# Redesigning a nanobody against a Moraxella HicB antitoxin

The target is a HicB family antitoxin from a type II toxin-antitoxin system in an unclassified Moraxella.

Target sequence, possibly a single domain: MTNTMTINDHEAIITFDSEIGLFYGEFIGLNGSAGFYGDSTDDLYEQGALSLHRFLEVCSEQGINPYQS

Starting nanobody, numbered sequentially along the chain: QVQLQESGGGLVQAGGSLTLSCAVSGLTFSDYTMGWFRQAPGKEREFVAAIMSIGDRPYYTDSVKGRFTISRDNAKNTVFLQMNSLKPEDTAVYYCAADASRYGGQITRASKYDYWGQGTQVTVSS

The predicted pose of the binder on its target:
Amino acid sequence: MTNTMTINDHEAIITFDSEIGLFYGEFIGLNGSAGFYGDSTDDLYEQGALSLHRFLEVCSEQGINPYQS
Amino acid sequence: QVQLQESGGGLVQAGGSLTLSCAVSGLTFSDYTMGWFRQAPGKEREFVAAIMSIGDRPYYTDSVKGRFTISRDNAKNTVFLQMNSLKPEDTAVYYCAADASRYGGQITRASKYDYWGQGTQVTVSS
């Protein structure tokens, strides 16, 4: 089981969510929670990229530094 | 301000079907991940299904996979839960919930959802 993944130069911690039978990824080092679910490495890359993109968009819209709390 | 109102609950025989609806007002509906949770007497509220704002991808707890379908209609600000092949263990109050984060998170955790409906009772008789 992979403990971490790098998606678009951002690291995420991967855990298994037994309630829904999928892997859960959450990016580290962000000024907020950006998480995603997937059933494979490829799926996690796709879903993680979408989650990261949306997080950065929201931060940009609100004038928030995405890396500083 | 923000309101979530569930409907469509009722009494149904085992093997039957129900469609739950949740009408949402006071927010930009398409930006929210929507979830359904349920709570049976004496038990903790548990995750049933969610549909992400990102990609409209649905997720289900294992016990309802293949029987329940979550969907959303952004034009009507409504999320649905189609429940087929109902079993007595599906008996619970069903709650609609909305997660304001817009970028995901742990969708199975009730604490991640900012807004909640009042609930609708579903009773499945054997």
């Amino acid at each position: 089981m992979t403990n971490t993944m790098t998606i678009n130069d951002h690291e995420a911690i991967i855990t298994f969510d037994s309630e829904i039978g999928l892997f859960y990824g959450e990016f580290i080092g962000l000024n907020g929670s950006a998480g995603f679910y997937g059933d494979s490495t490829d799926d996690l890359y796709e879903q993680g990229a979408l989650s990261l993109h949306r997080f950065l968009e929201v931060c940009s819209e609100q004038g928030i530094n995405p890396y500083q709390s | 301000q923000v309101q979530l109102q569930e409907s469509g609950g009722g009494l149904v025989q085992a093997g039957g079907s129900l469609t739950l609806s949740c009408a949402v007002s006071g927010l930009t509906f398409s930006d929210y991940t929507m979830g359904w949770f349920r709570q049976a007497p004496g038990k903790e509220r548990e995750f049933v299904a969610a549909i992400m704002s990102i990609g409209d991808r649905p997720y289900y707890t294992d016990s309802v996979k293949g029987r329940f379908t979550i969907s959303r209609d952004n034009a009507k600000n409504t999320v649905f839960l189609q429940m087929n092949s109902l079993k007595p263990e599906d008996t619970a109050v069903y709650y609609c919930a909305a997660d304001a984060s817009r970028y995901g998170g742990q969708i199975t955790r009730a604490s991640k959802y900012d807004y909640w409906g009042q609930g609708t009772q579903v009773t499945v008789s054997s």

All structures and binding outcomes here are predictions, with no affinity measurements behind them.

## CDR3 and the target's strands

Round 1. The binder's Gln106, in CDR3, rests against target Tyr24. What does Q106K do?

Result: The variant comes out ahead in the prediction and becomes the parent, the design on which further replacements are made. Lysine keeps Tyr24, reaches target Asp17 and hydrogen-bonds to the backbone of target Phe16. Its longer reach may help, though contacts also change elsewhere: binder Arg102 loses its salt bridge to target Glu61.

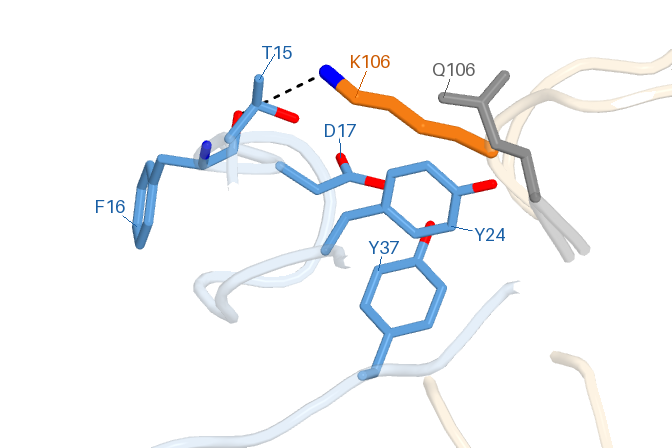
Q106K near target Phe16, Asp17 and Tyr24, with the old side chain gray, the new one orange and target residues blue. In every panel, a dashed line is a polar contact in that particular model; the text goes by what most predictions agree on, which may be fewer bonds.

Round 2. Binder Gly105 hydrogen-bonds through its backbone to target Tyr24 and Glu26, while Thr108 hydrogen-bonds to target Asp17 and touches Glu19 and Ile20. How do G105Y and T108L fare together?

Result: The pair ranks far lower in the prediction and is dropped. No reliable pose emerges. Leucine lacks threonine's hydroxyl and tyrosine adds considerable bulk, so either could be responsible.

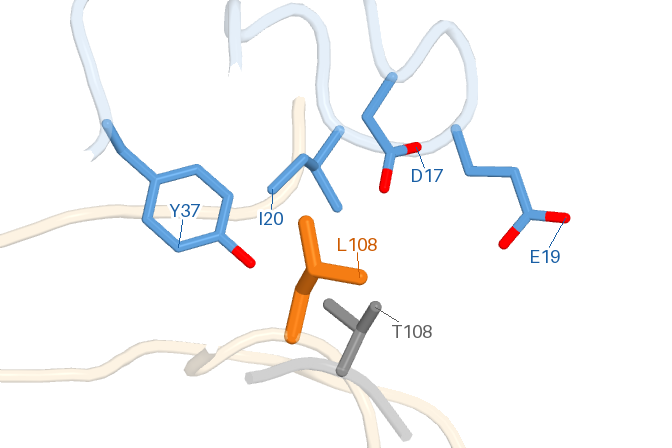
T108L beside target Asp17, Glu19, Ile20 and Tyr37.

Round 3. Binder Ile107 lies against target Tyr37 and also hydrogen-bonds to it through the backbone. What follows from I107F?

Result: This is a poorer predicted binder, so isoleucine stays. Phenylalanine still touches Tyr37, but the hydrogen bond disappears and the pose shifts. The ring may be too large to let the backbone sit close.

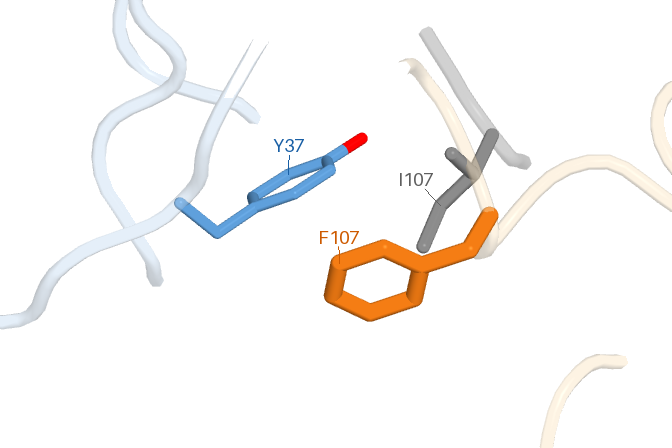
I107F next to target Tyr37.

Round 4. Binder Gly105 has no side chain and meets target Tyr24 and Glu26 through its backbone. What happens with G105I?

Result: The modelled interaction gets much stronger, making this the new parent. Isoleucine only grazes target Tyr24, Ser33, Gly35 and Tyr37, which hardly explains the gain. Elsewhere, binder Met52 meets Tyr37, and framework Thr61 and Asp62 hydrogen-bond to the backbone of target Glu19, while backbone bonds to Ser33 go. A branched residue may restrict the flexible loop and seat the binder differently.

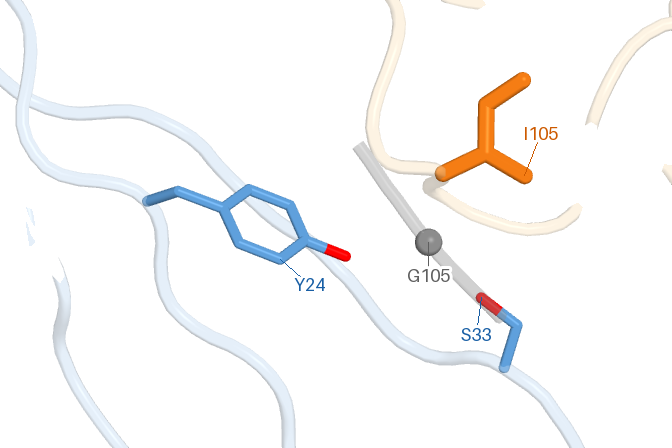
G105I near target Tyr24 and Ser33, with the old binder laid onto the new pose.

## CDR2, CDR3 and the target's helices

Round 5. In CDR2, binder Tyr59 covers target Ile20, Leu22 and Tyr37. What is the effect of Y59T?

Result: The predicted effect is strongly negative, and the parent is retained. The variant has no dependable pose. Threonine is probably too short to cover the hydrophobic patch spanned by the ring.

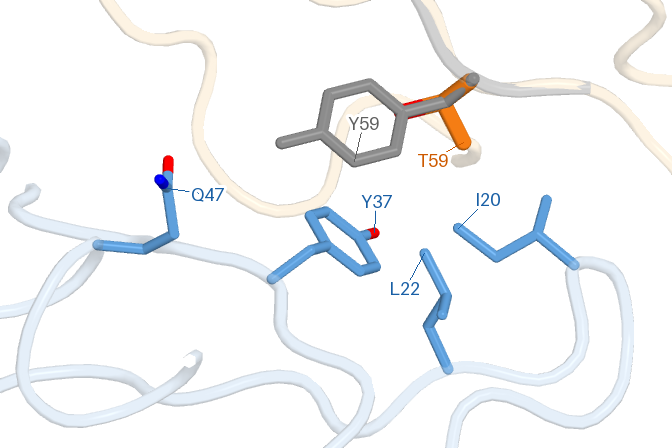
Y59T near target Ile20, Leu22 and Tyr37, with the variant laid onto the earlier design's pose.

Round 6. Binder Tyr32, in CDR1, has no consistent target contact, whereas Tyr103 in CDR3 touches target Ser33 and the helix residues Phe55 and Val58. Where do Y32A and Y103V lead?

Result: The design is a better predicted binder, and both replacements enter the parent. Ala32 makes no consistent contact either, and Val103 keeps the same three partners. Compact valine may fit this largely hydrophobic spot more easily, but the credit cannot be divided between the two.

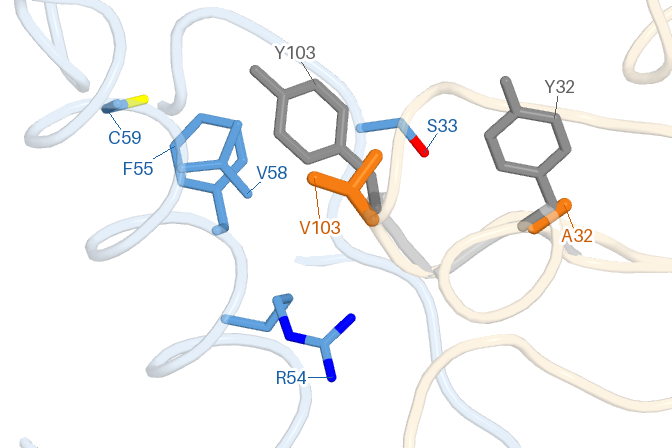
Y103V and Y32A, with target Ser33, Phe55 and Val58 among the residues drawn.

Round 7. Binder Val103 sits on target Ser33, Phe55 and Val58, and Ile105 brushes target Tyr24, Gly35 and Tyr37. What if V103Y and I105G restore the starting residues?

Result: The reversal comes out behind in the prediction and is set aside. Tyr103 misses Ser33, and Gly105 makes only faint contacts. Binder Gly104 loses its backbone bond to Gly35, and binder Ile54 leaves target Leu50 and Ser51. This fits the idea that these residues position the loop, without separating their roles.

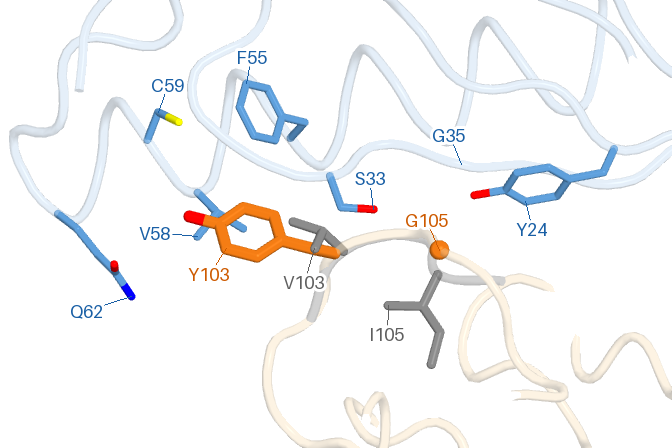
V103Y and I105G near target Tyr24, Ser33, Gly35, Phe55 and Val58.

Round 8. Binder Arg57, in CDR2, forms a salt bridge with target Asp43 and leans on Gln47. Does R57K change anything?

Result: The predicted ranking is essentially level, and arginine remains. Lysine keeps the salt bridge but loses Gln47, suggesting that the charge pair matters more than that extra contact.

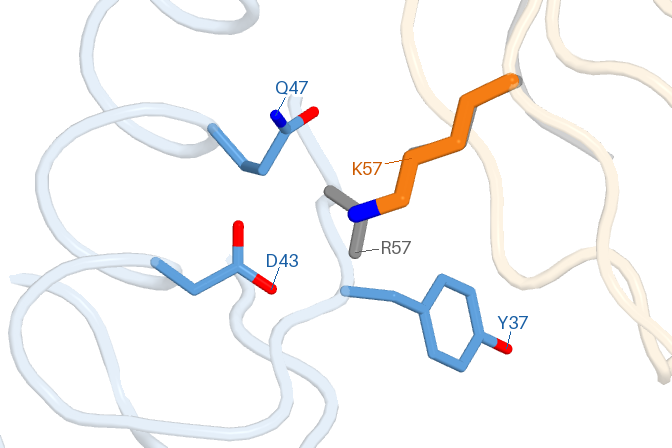
R57K beside target Tyr37, Asp43 and Gln47.

## Around target Tyr24, Gly35 and Tyr37

Round 9. Binder Met52, in CDR2, lightly touches target Tyr37, and Gly104 in CDR3 shares a backbone hydrogen bond with target Gly35. How does the design respond to M52D with G104T?

Result: The modelled interaction gets much weaker, so neither is kept. Asp52 finds no steady partner. Thr104 keeps the bond and presses on Gly35, while binder Ile54 loses target Ser51. Crowding at 104 or a poorly accommodated charge at 52 could each contribute.

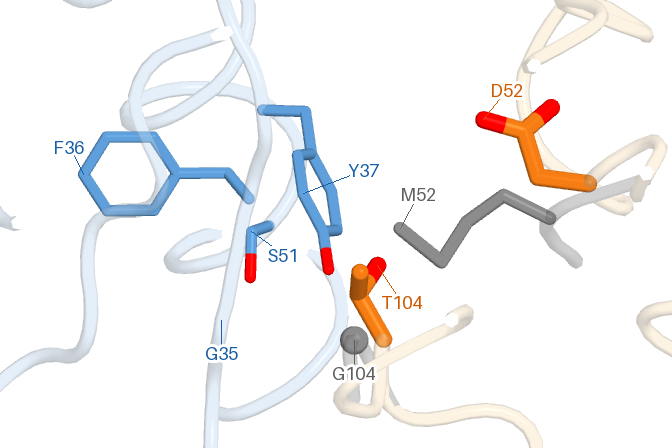
G104T and M52D near target Gly35, Phe36, Tyr37 and Ser51.

Round 10. In the current parent, binder Lys106 lies along target Tyr24 and hydrogen-bonds to it through the backbone. What comes of K106Y?

Result: The prediction hardly moves, and lysine stays. Tyrosine touches Tyr24 and target Asp17 but loses the hydrogen bond. Positive charge therefore seems unnecessary here, and a large neutral side chain can serve.

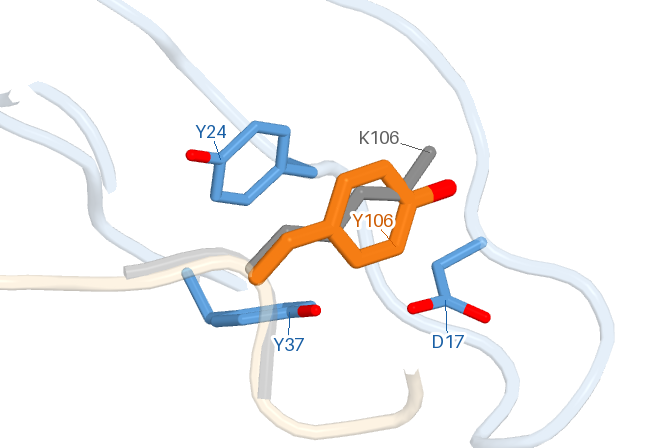
K106Y beside target Asp17, Tyr24 and Tyr37.

Round 11. Binder Gly104 meets target Gly35 backbone to backbone. What does G104K do on its own?

Result: The variant ranks lower in the prediction and is discarded. Lysine preserves the bond and reaches target Ser51, and binder Asp31 gains a salt bridge to target Arg54. However, binder Ile54 loses target Leu50 and Ser51, so the new side chain may be displacing CDR2 from the helix.

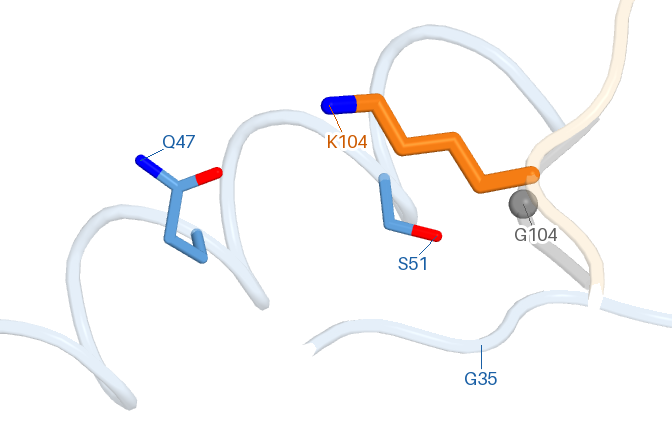
G104K near target Gly35, Gln47 and Ser51.

Round 12. At the same binder glycine, bonded to target Gly35, how does the aromatic replacement G104F compare with the parent?

Result: The predicted effect is negative, and glycine is kept. Phenylalanine holds the bond and touches target Leu50 and Ser51, exactly the residues that binder Ile54 gives up. Since charged and aromatic side chains behave alike, the likely problem is space.

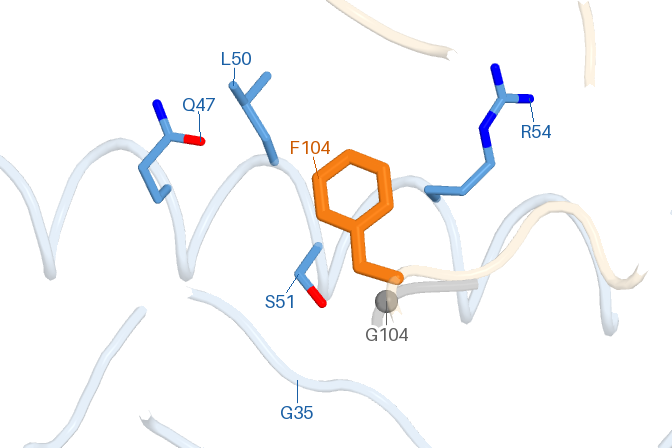
G104F beside target Gly35, Leu50, Ser51 and Arg54.

## CDR3, from the target's acidic loop to its helix

Round 13. Binder Ile107 has side-chain contact and a backbone bond with target Tyr37. Thr108 hydrogen-bonds to target Asp17 and touches Glu19 and Ile20. What do I107P and T108S do together?

Result: They yield a much poorer predicted binder and are not adopted. Proline, which has no backbone NH, touches Tyr37 without the bond. Serine only skims threonine's former partners. Both anchors appear to loosen, and either could dominate the loss.

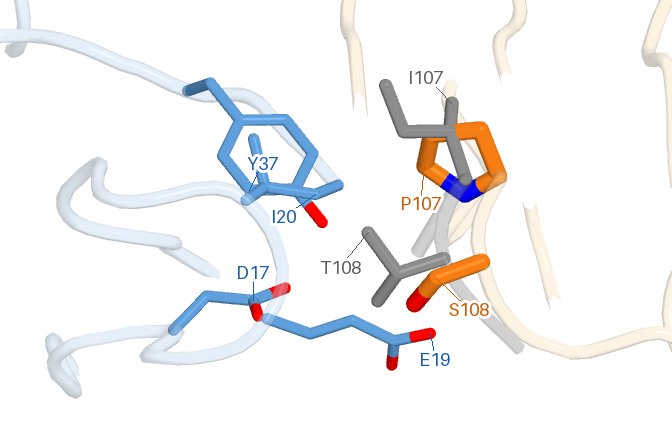
T108S and I107P near target Asp17, Glu19, Ile20 and Tyr37.

Round 14. Binder Gly104 bonds to target Gly35, and Thr108 meets target Asp17, Glu19 and Ile20. What about G104S with T108P?

Result: This pair falls far behind in the prediction, leaving the parent unchanged. No trustworthy pose is found. Serine may crowd position 104, while proline removes a hydroxyl and constrains the backbone, but their effects cannot be separated.

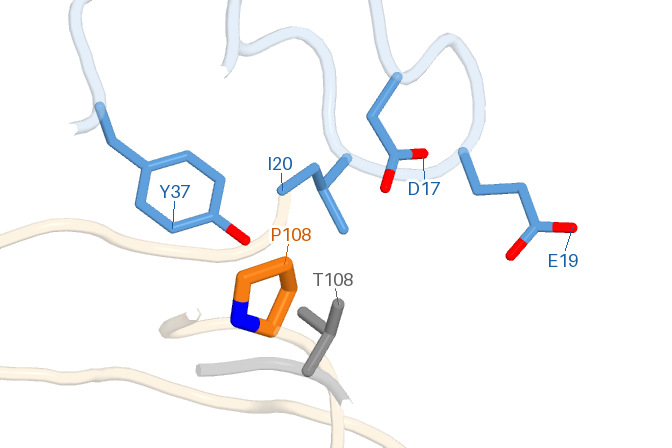
T108P beside target Asp17, Glu19, Ile20 and Tyr37.

Round 15. Binder Ile107 holds target Tyr37 by both side chain and backbone. How does I107V, one carbon smaller, perform?

Result: The modelled interaction is about as strong as before, and isoleucine is retained. Valine preserves both contacts, although binder Thr108 slips off target Ile20. Either branched aliphatic residue seems to suit the position.

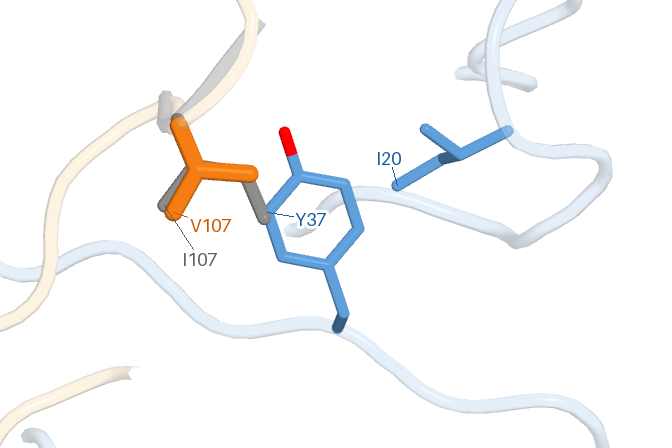
I107V near target Ile20 and Tyr37.

Round 16. Binder Val103 nestles against target Ser33, Phe55 and Val58. What happens when V103A shortens it?

Result: Predicted binding gets weaker, so valine stays. Alanine just brushes Ser33 and loses both helix residues. A methyl group is probably too small to reach that hydrophobic surface.

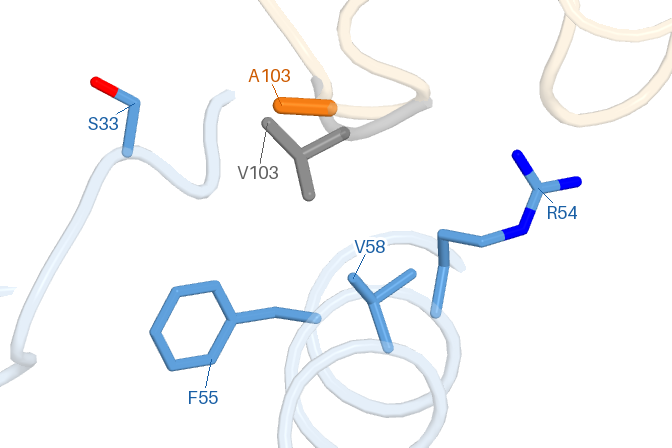
V103A beside target Ser33, Arg54, Phe55 and Val58.

Round 17. Binder Lys106 contacts target Tyr24 through side chain and backbone. What does K106R bring?

Result: The variant is roughly tied with the parent in the prediction and is not carried forward. Arginine keeps side-chain contact with Tyr24 and forms a salt bridge with target Asp17, but loses the backbone bond. Binder Thr108 gains a hydrogen bond to target Glu19. The new polar contacts may merely offset the lost bond and the cost of shedding water.

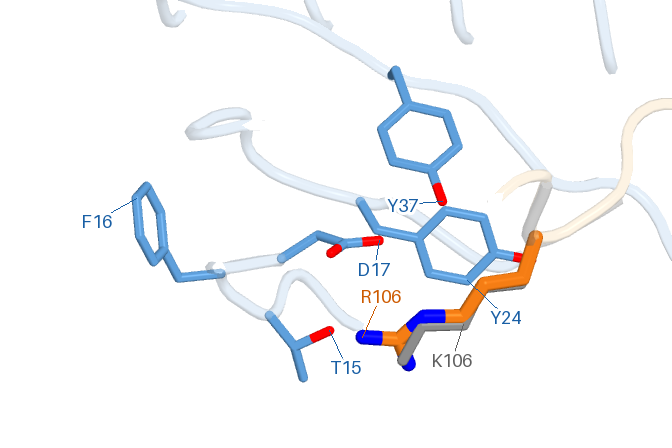
K106R near target Phe16, Asp17 and Tyr24.

Round 18. Binder Ser53, in CDR2, grazes target Arg54, and Gly104 bonds to target Gly35. How do S53P and G104Y fare?

Result: The design ranks much lower in the prediction, and the parent stands. Pro53 has no steady contact. Tyr104 keeps the bond and touches Arg54, but binder Ile54 loses target Ser51, Val103 loses target Phe55, and Arg102 loses its backbone bond to Arg54. Crowding at 104 is plausible again, though proline may also distort CDR2.

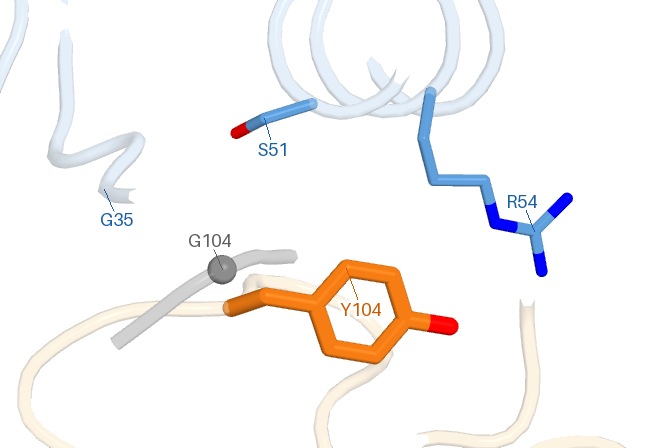
G104Y near target Gly35, Ser51 and Arg54.

## What the predictions favor

The best design is the parent from round 6, carrying Y32A, Y103V, G105I and Q106K. It is a far better predicted binder than the start, with a confidently modelled interface.

Its sequence: QVQLQESGGGLVQAGGSLTLSCAVSGLTFSDATMGWFRQAPGKEREFVAAIMSIGDRPYYTDSVKGRFTISRDNAKNTVFLQMNSLKPEDTAVYYCAADASRVGIKITRASKYDYWGQGTQVTVSS

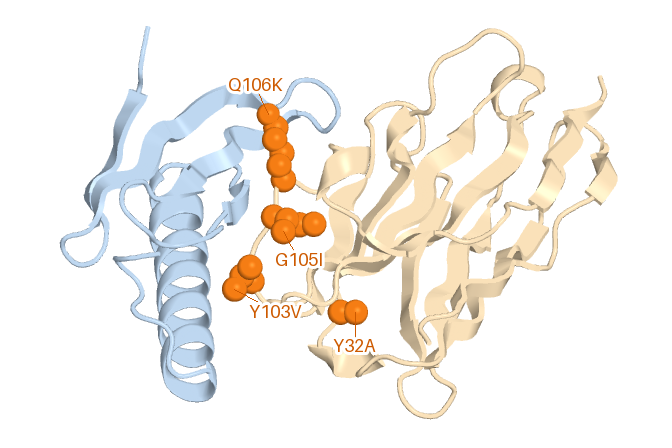
The whole final complex, with the target pale blue, the binder pale orange and the side chains that differ from the start as orange spheres.

The predictions favor a CDR3 whose backbone hydrogen-bonds to target Gly35, Tyr24 and Tyr37. On the binder, that goes with glycine at 104, isoleucine over glycine at 105, and isoleucine or valine at 107. Position 106 accepts lysine, arginine or tyrosine against target Tyr24. Thr108, facing target Asp17, seems worth keeping, though it is only ever replaced alongside another residue.

Hydrophobic patches on the target call for binder Tyr59 over Leu22 and Tyr37, and enough side chain at binder 103, such as valine, to reach Phe55 and Val58. Arginine or lysine at binder 57 pairs with target Asp43. Binder Ile54 on the helix and the framework contacts with target Glu19 and Ile20 also feature in the model, but are not tested directly.

In the binder, the predictions argue against adding a side chain at 104, placing phenylalanine at 107, or shrinking 59 to threonine or 103 to alanine.